How does an antibody grip a helical surface where positively charged arginines sit beside tyrosines, a leucine and a proline? Burying a charge costs energy unless a partner replaces the lost water, while nonpolar groups need a close fit. That is the problem posed by our target, an RNA polymerase sigma-70 region 2 domain-containing protein from Thermomonosporaceae.

Target sequence: MTLEPPPDRELWIRARDGDERAFGELFDRHSRTIYNYCFRRTADWSAAEDLTSVVFMETWRRRAKVRLSTDSLLPWLYGVAANVLNNHRRSLRAASWFGWDVAEVEPVTVRVCEDV

Starting antibody Fv: VH: EVQLQESGPSLVKPSQTLSLTCSVTGDSVTNQERSWIRKFPGNKLEYMGYIDVPGDTGYHPSLKSRISITRDTSKNQYYLQLNSVTTEDTATYYCASLEQGVWGAGTTVTVSS VL: DIVLTQSPATLSVTPGDSVSLSCRASQSIRDFLHWYQQKSHESPRLLIKYATTRMSGIPSRFSGSGSGTDFTLSINSVETEDFGMYFCQQNMQLPDTFGGGTKLEIK

All structures and binding effects here are model predictions, and none is an experimental finding. Binder residues are marked heavy or light and numbered sequentially along each chain, without an antibody numbering scheme. Each candidate is compared with its parent, the best design so far.

Q: Is predicted binding diminished by heavy p.Pro54Asp + light p.Phe32Met?

A: Yes, greatly. In the parent, the proline rests on target Ala82 and the phenylalanine on target Tyr35 and Asn36. Losing both rings may spoil that fit, but the candidate has no reliable pose to inspect.

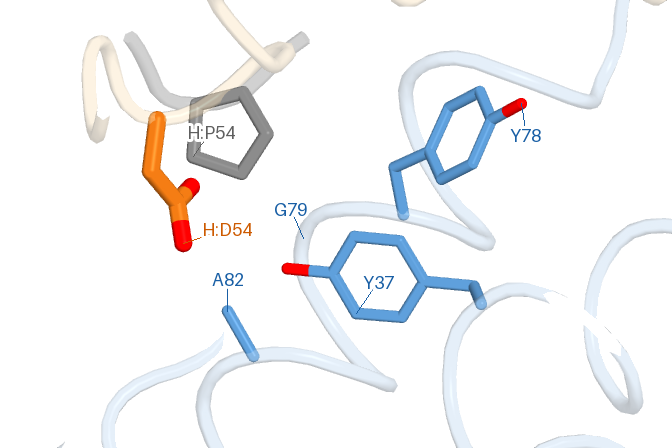
Heavy p.Pro54Asp laid onto the parent's pose, with the old side chain gray, the new one orange, and target Tyr37, Tyr78 and Ala82 blue. Only one of the repeated predictions is pictured each time, with dashes for its possible hydrogen bonds; only those that persist from model to model count as bonds in the text.

Q: Would heavy p.Asp52Ala + heavy p.Gly58Leu likely compromise the hold on the target?

A: Unlikely; the predicted hold stays about the same. Alanine gives up a hydrogen bond to target Tyr37 and a salt bridge to target Arg41, while leucine settles against target Arg40 and Arg41. New packing may offset the polar losses. The parent stays.

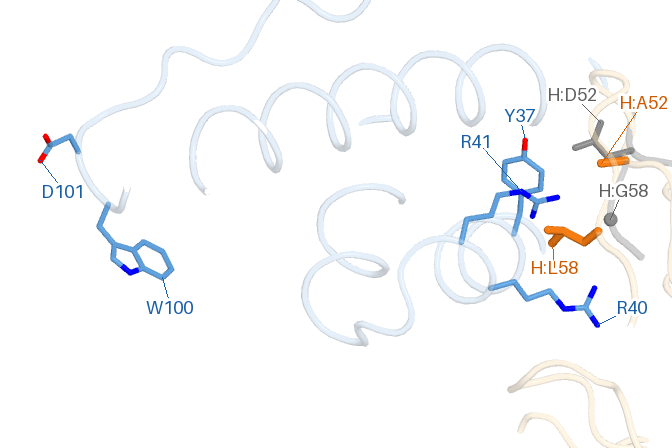
Heavy p.Asp52Ala + heavy p.Gly58Leu with target Tyr37, Arg40 and Arg41.

Q: Does heavy p.Glu99Arg + light p.Arg30Leu bind more tightly or more loosely than the parent?

A: Far more loosely, by prediction, and with no dependable pose. The parent's glutamate hydrogen-bonds to target Thr33, and its arginine to target Tyr35. Both are replaced, and a positive charge at heavy 99 may also repel the target's arginines.

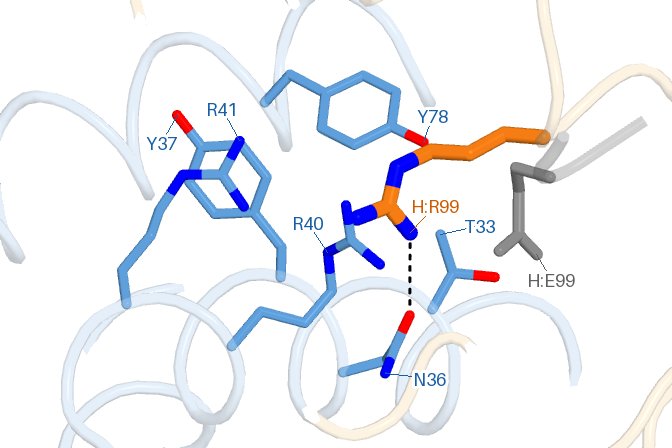
Heavy p.Glu99Arg with target Thr33, Arg40 and Arg41.

Q: Should we expect heavy p.Gln100Glu + light p.Tyr50Trp to leave binding intact, or change it?

A: Expect a change for the better. Heavy 100 has no lasting target contact before or after, and either ring at light 50 lies against target Arg32. The broader indole may cover that arginine better, or the added acid may suit the positive surface from a distance. Both swaps carry forward.

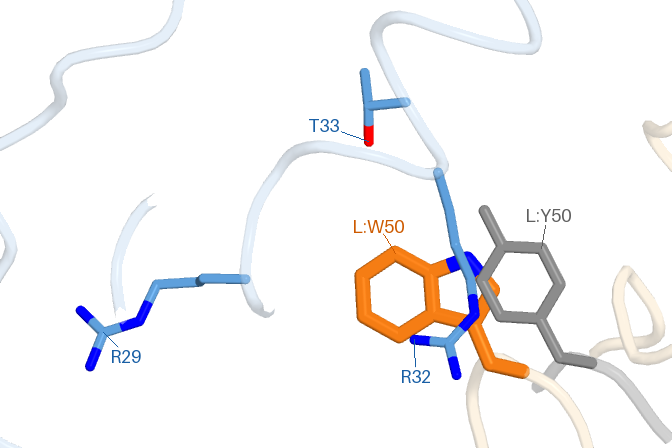
Light p.Tyr50Trp with target Arg29, Arg32 and Thr33.

Q: Better, worse or tie: which tag fits heavy p.Arg34Trp + heavy p.Pro54Glu?

A: Worse, as modelled. Neither residue at heavy 34 steadily touches the target, and the glutamate meets target Ala82 as the proline does. The pose moves, but these contacts do not explain the decline.

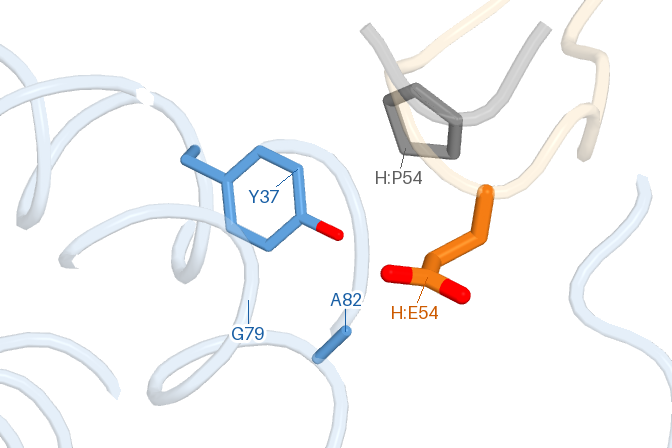
Heavy p.Pro54Glu with target Tyr37, Gly79 and Ala82.

Q: Is computed binding diminished by heavy p.Pro54Glu + heavy p.Glu99Asp?

A: Yes, sharply. One swap replaces the rigid proline beside target Ala82 with an acid, and the other shortens the side chain that hydrogen-bonds to target Thr33. With no trustworthy pose, the cause stays open.

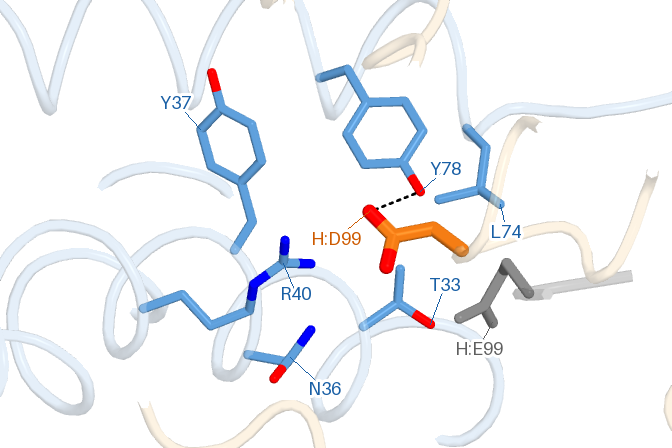
Heavy p.Glu99Asp with target Thr33, Leu74 and Tyr78.

Q: Would heavy p.Asn31Ser + heavy p.Val53Ser likely compromise the hold?

A: Yes, it is predicted to weaken. Heavy Asn31 packs against target Pro75, which its replacement only grazes. Heavy 53 still meets target Tyr78, now with a small polar group. Smaller side chains probably fill this patch less well.

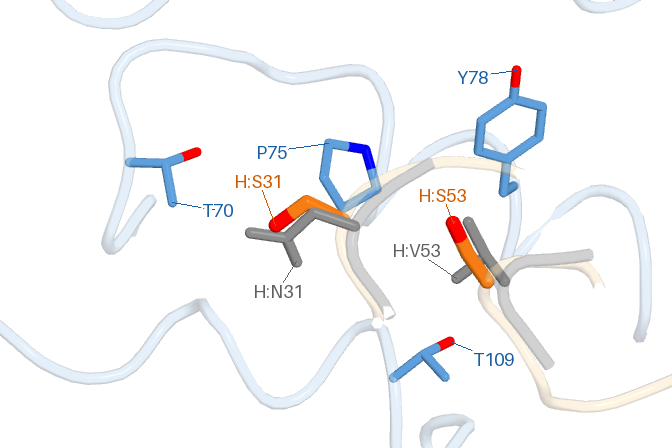
Heavy p.Asn31Ser + heavy p.Val53Ser with target Pro75 and Tyr78.

Q: Can you tell me whether light p.Arg30His + light p.Trp50Tyr binds more tightly or more loosely?

A: More loosely, in the prediction. Histidine loses the hydrogen bond to target Tyr35, while tyrosine keeps a smaller ring on target Arg32. This fits a preference for tryptophan, although either swap could be responsible.

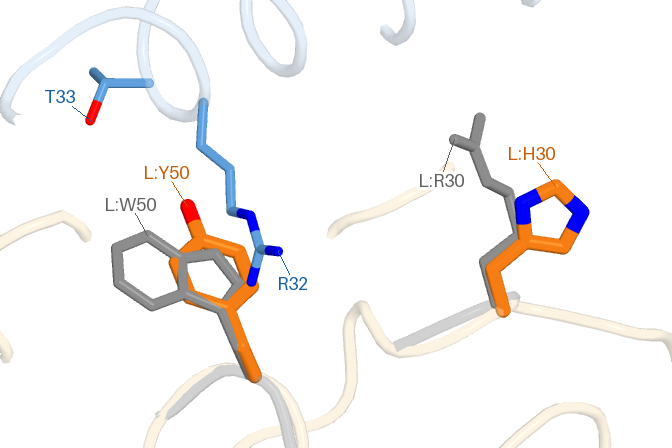
Light p.Arg30His + light p.Trp50Tyr with target Arg32 and Thr33, the parent laid onto the candidate's pose.

Q: Should we expect light p.Trp50Tyr + light p.Asn91Ser + light p.Met92Phe to leave binding intact?

A: No, expect it to be much worse. In the parent, light Trp50 covers target Arg32, light Asn91 hydrogen-bonds to target Asn36, and light Met92 only brushes the surface. Disturbing the first two may be costly, but the new pose is too uncertain to tell.

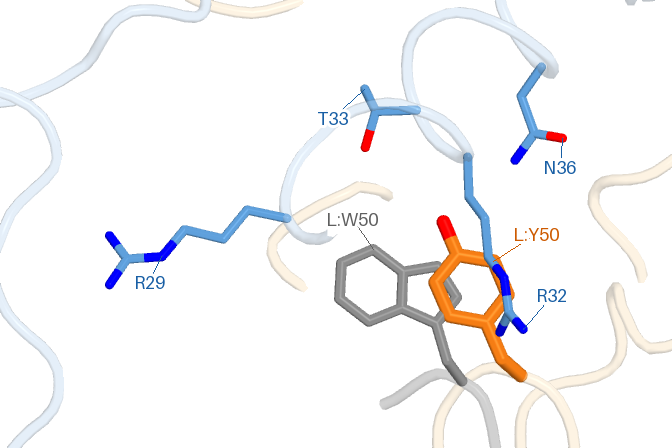
Light p.Trp50Tyr with target Arg29, Arg32 and Asn36.

Q: How would you tag light p.Phe32Leu + light p.Leu94Ile: better, worse or tie?

A: Worse, by prediction. Light 94 keeps its contact with target Arg40, but light 32 goes from lying against target Tyr35 and Asn36 to skimming only the latter. The missing ring is the likelier cause.

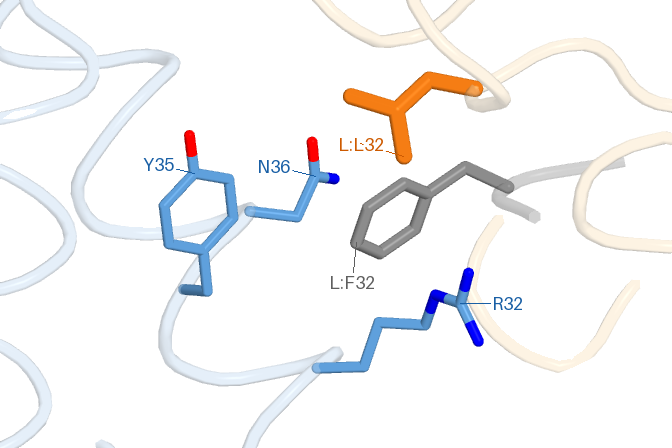
Light p.Phe32Leu with target Arg32, Tyr35 and Asn36.

Q: Is predicted binding diminished by heavy p.Pro54Glu + heavy p.Glu99Asp + light p.Asp96Tyr?

A: No; it is enhanced. In a shifted pose, heavy Glu54 reaches target Arg41 as well as Ala82. Heavy Asp99 lies against target Thr33 and Leu74, hydrogen-bonding to target Tyr78 instead of Thr33. Light 96 trades its salt bridge with target Arg40 for a hydrogen bond, while heavy Glu33 and heavy Tyr50 release target Arg41.

The two heavy swaps alone fare badly on this same parent, so light Tyr96 makes the difference in this combination. Perhaps its neutral, hydrogen-bonding ring permits a pose that accommodates both acids. All three swaps carry forward.

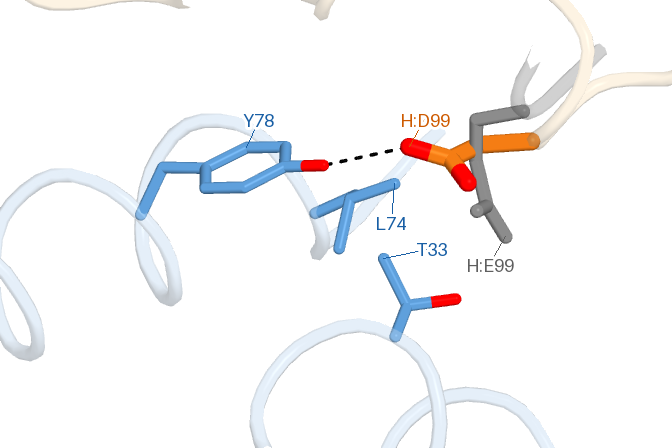
Heavy p.Glu99Asp with target Thr33, Leu74 and Tyr78.

Q: Would heavy p.Asn31His + heavy p.Gln32Val likely compromise the hold?

A: Unlikely; the modelled hold tightens. Histidine keeps the contact with target Pro75. Where glutamine packs only against target Leu74, valine meets target Leu74, Pro75 and Tyr78, plausibly a better match for this nonpolar patch. The pose adjusts, bringing heavy Asp27 against target Thr70, while light Trp50 and light Ser56 hydrogen-bond to the target backbone at Arg29 and Pro5, respectively. This candidate becomes the parent.

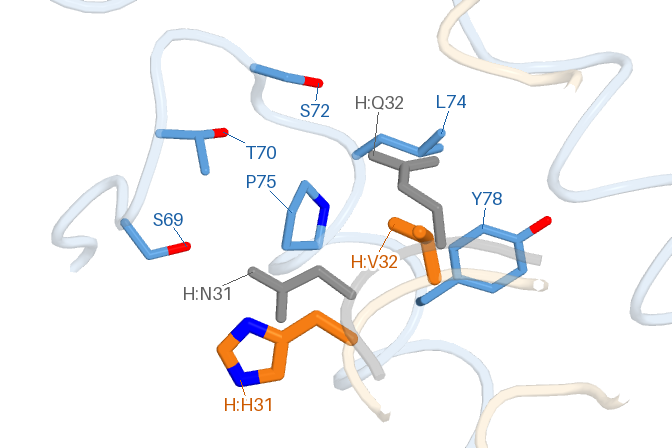
Heavy p.Asn31His + heavy p.Gln32Val with target Leu74, Pro75 and Tyr78.

Q: Does heavy p.Asp99Trp + light p.Ser56Glu bind more tightly or more loosely than the parent?

A: Far more loosely, the prediction says, and no credible pose emerges. The swaps replace the hydrogen-bond partners of target Tyr78 and the target Pro5 backbone. Tryptophan may also be too bulky for the aspartate's place.

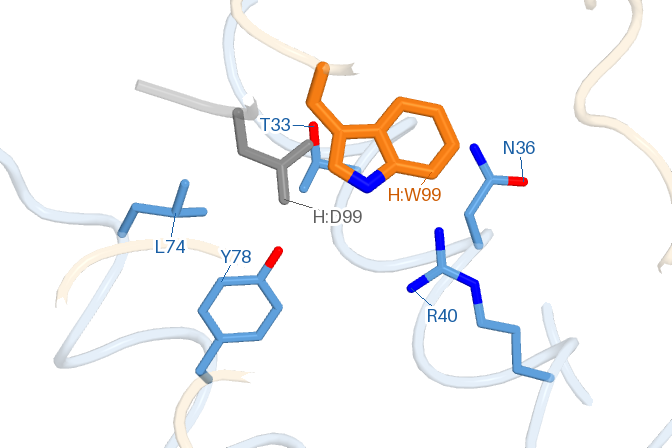
Heavy p.Asp99Trp with target Thr33, Leu74 and Tyr78.

Q: Should we expect heavy p.Glu100Pro + light p.Arg54Tyr + light p.Tyr96Phe to preserve binding, or change it?

A: Expect a change for the worse. Heavy 100 loses its faint contacts, and light 54 its hydrogen bond to the target Leu3 backbone. Light Phe96 does rest on target Arg40, which light Tyr96 only brushes in this parent, but the pose moves and heavy Asp99 loses its bond to target Tyr78. Those losses may outweigh the packing.

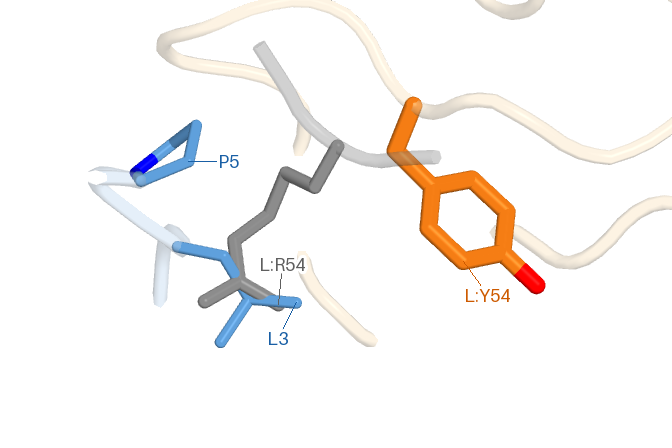
Light p.Arg54Tyr with target Leu3 and Pro5.

Q: Better, worse or tie for heavy p.Tyr50His + heavy p.Asp56Ser?

A: Far worse, as computed. Histidine scarcely reaches target Arg40, where tyrosine packs, and serine forfeits a salt bridge to target Arg41. A new bridge from heavy Glu54 to target Arg89 apparently cannot compensate.

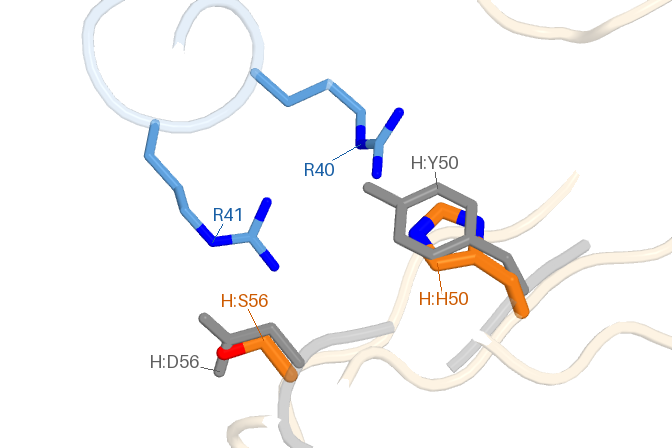
Heavy p.Tyr50His + heavy p.Asp56Ser with target Arg40 and Arg41.

Q: Is modelled binding diminished by light p.Leu94Phe + light p.Tyr96Gln?

A: Yes, severely. Both parent residues only graze target Arg40; glutamine still does, while phenylalanine has no lasting contact. The damage may be indirect, since heavy Glu54 loses its packing on target Arg41 and heavy Asp56 its salt bridge there.

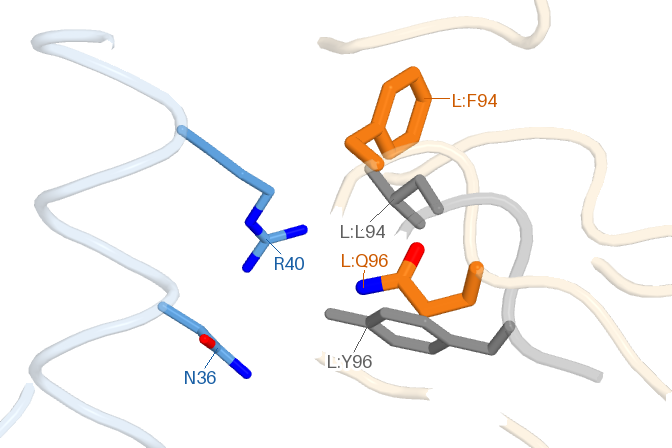
Light p.Leu94Phe + light p.Tyr96Gln with target Asn36 and Arg40.

Q: Would heavy p.Glu33Gln + heavy p.Asp99Ser likely compromise the hold?

A: Yes, a large loss is predicted. In the parent, heavy Glu33 forms a salt bridge with target Arg40, and heavy Asp99 hydrogen-bonds to target Tyr78. Removing two acids probably spoils the charge match, though no reliable pose confirms it.

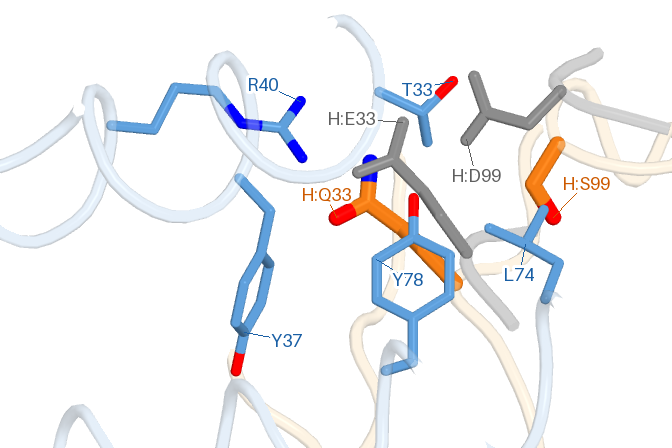
Heavy p.Glu33Gln + heavy p.Asp99Ser laid onto the parent's pose, with target Thr33, Arg40 and Tyr78.

The best design overall, predicted to be far better than the start, carries p.Asn31His + p.Gln32Val + p.Pro54Glu + p.Glu99Asp + p.Gln100Glu on the heavy chain and p.Tyr50Trp + p.Asp96Tyr on the light.

Final sequence: VH: EVQLQESGPSLVKPSQTLSLTCSVTGDSVTHVERSWIRKFPGNKLEYMGYIDVEGDTGYHPSLKSRISITRDTSKNQYYLQLNSVTTEDTATYYCASLDEGVWGAGTTVTVSS VL: DIVLTQSPATLSVTPGDSVSLSCRASQSIRDFLHWYQQKSHESPRLLIKWATTRMSGIPSRFSGSGSGTDFTLSINSVETEDFGMYFCQQNMQLPYTFGGGTKLEIK

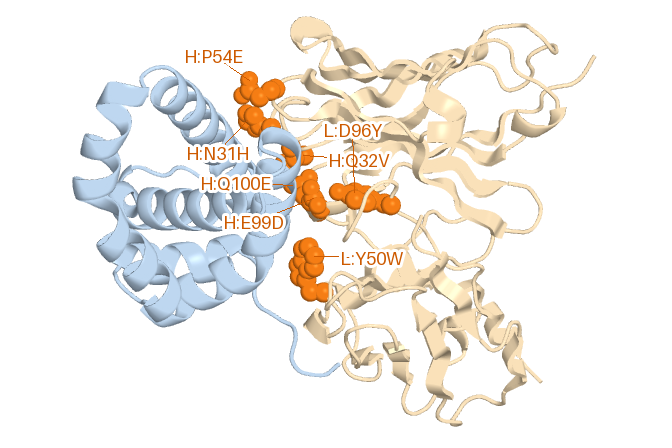
The final complex, with the target pale blue, the binder pale orange, and side chains that differ from the start as orange spheres.

What, then, does this target want? The predictions favor acids and aromatic rings around its arginines: heavy Glu33 and Tyr50 at target Arg40; heavy Asp52, Glu54 and Asp56 at target Arg41; and light Asp31, Phe32 and Trp50 at target Arg32. Across target Leu74, Pro75 and Tyr78, they favor packing from heavy His31, Val32 and Val53, with a short acid at heavy 99. The pairing of heavy Glu54 and Asp99 pays off only in the company of light Tyr96. Hydrogen bonds from light Arg54 and Ser56 to the target's N-terminal backbone, and from light Asn91 to target Asn36, extend the interface.

The predictions disfavor a bulky or positive residue at heavy 99, neutralizing the acids at heavy 33, 56 and 99, and shrinking the side chains that pack against the helices. Because these swaps come in groups, each warning is firmer for the combination than for any single residue.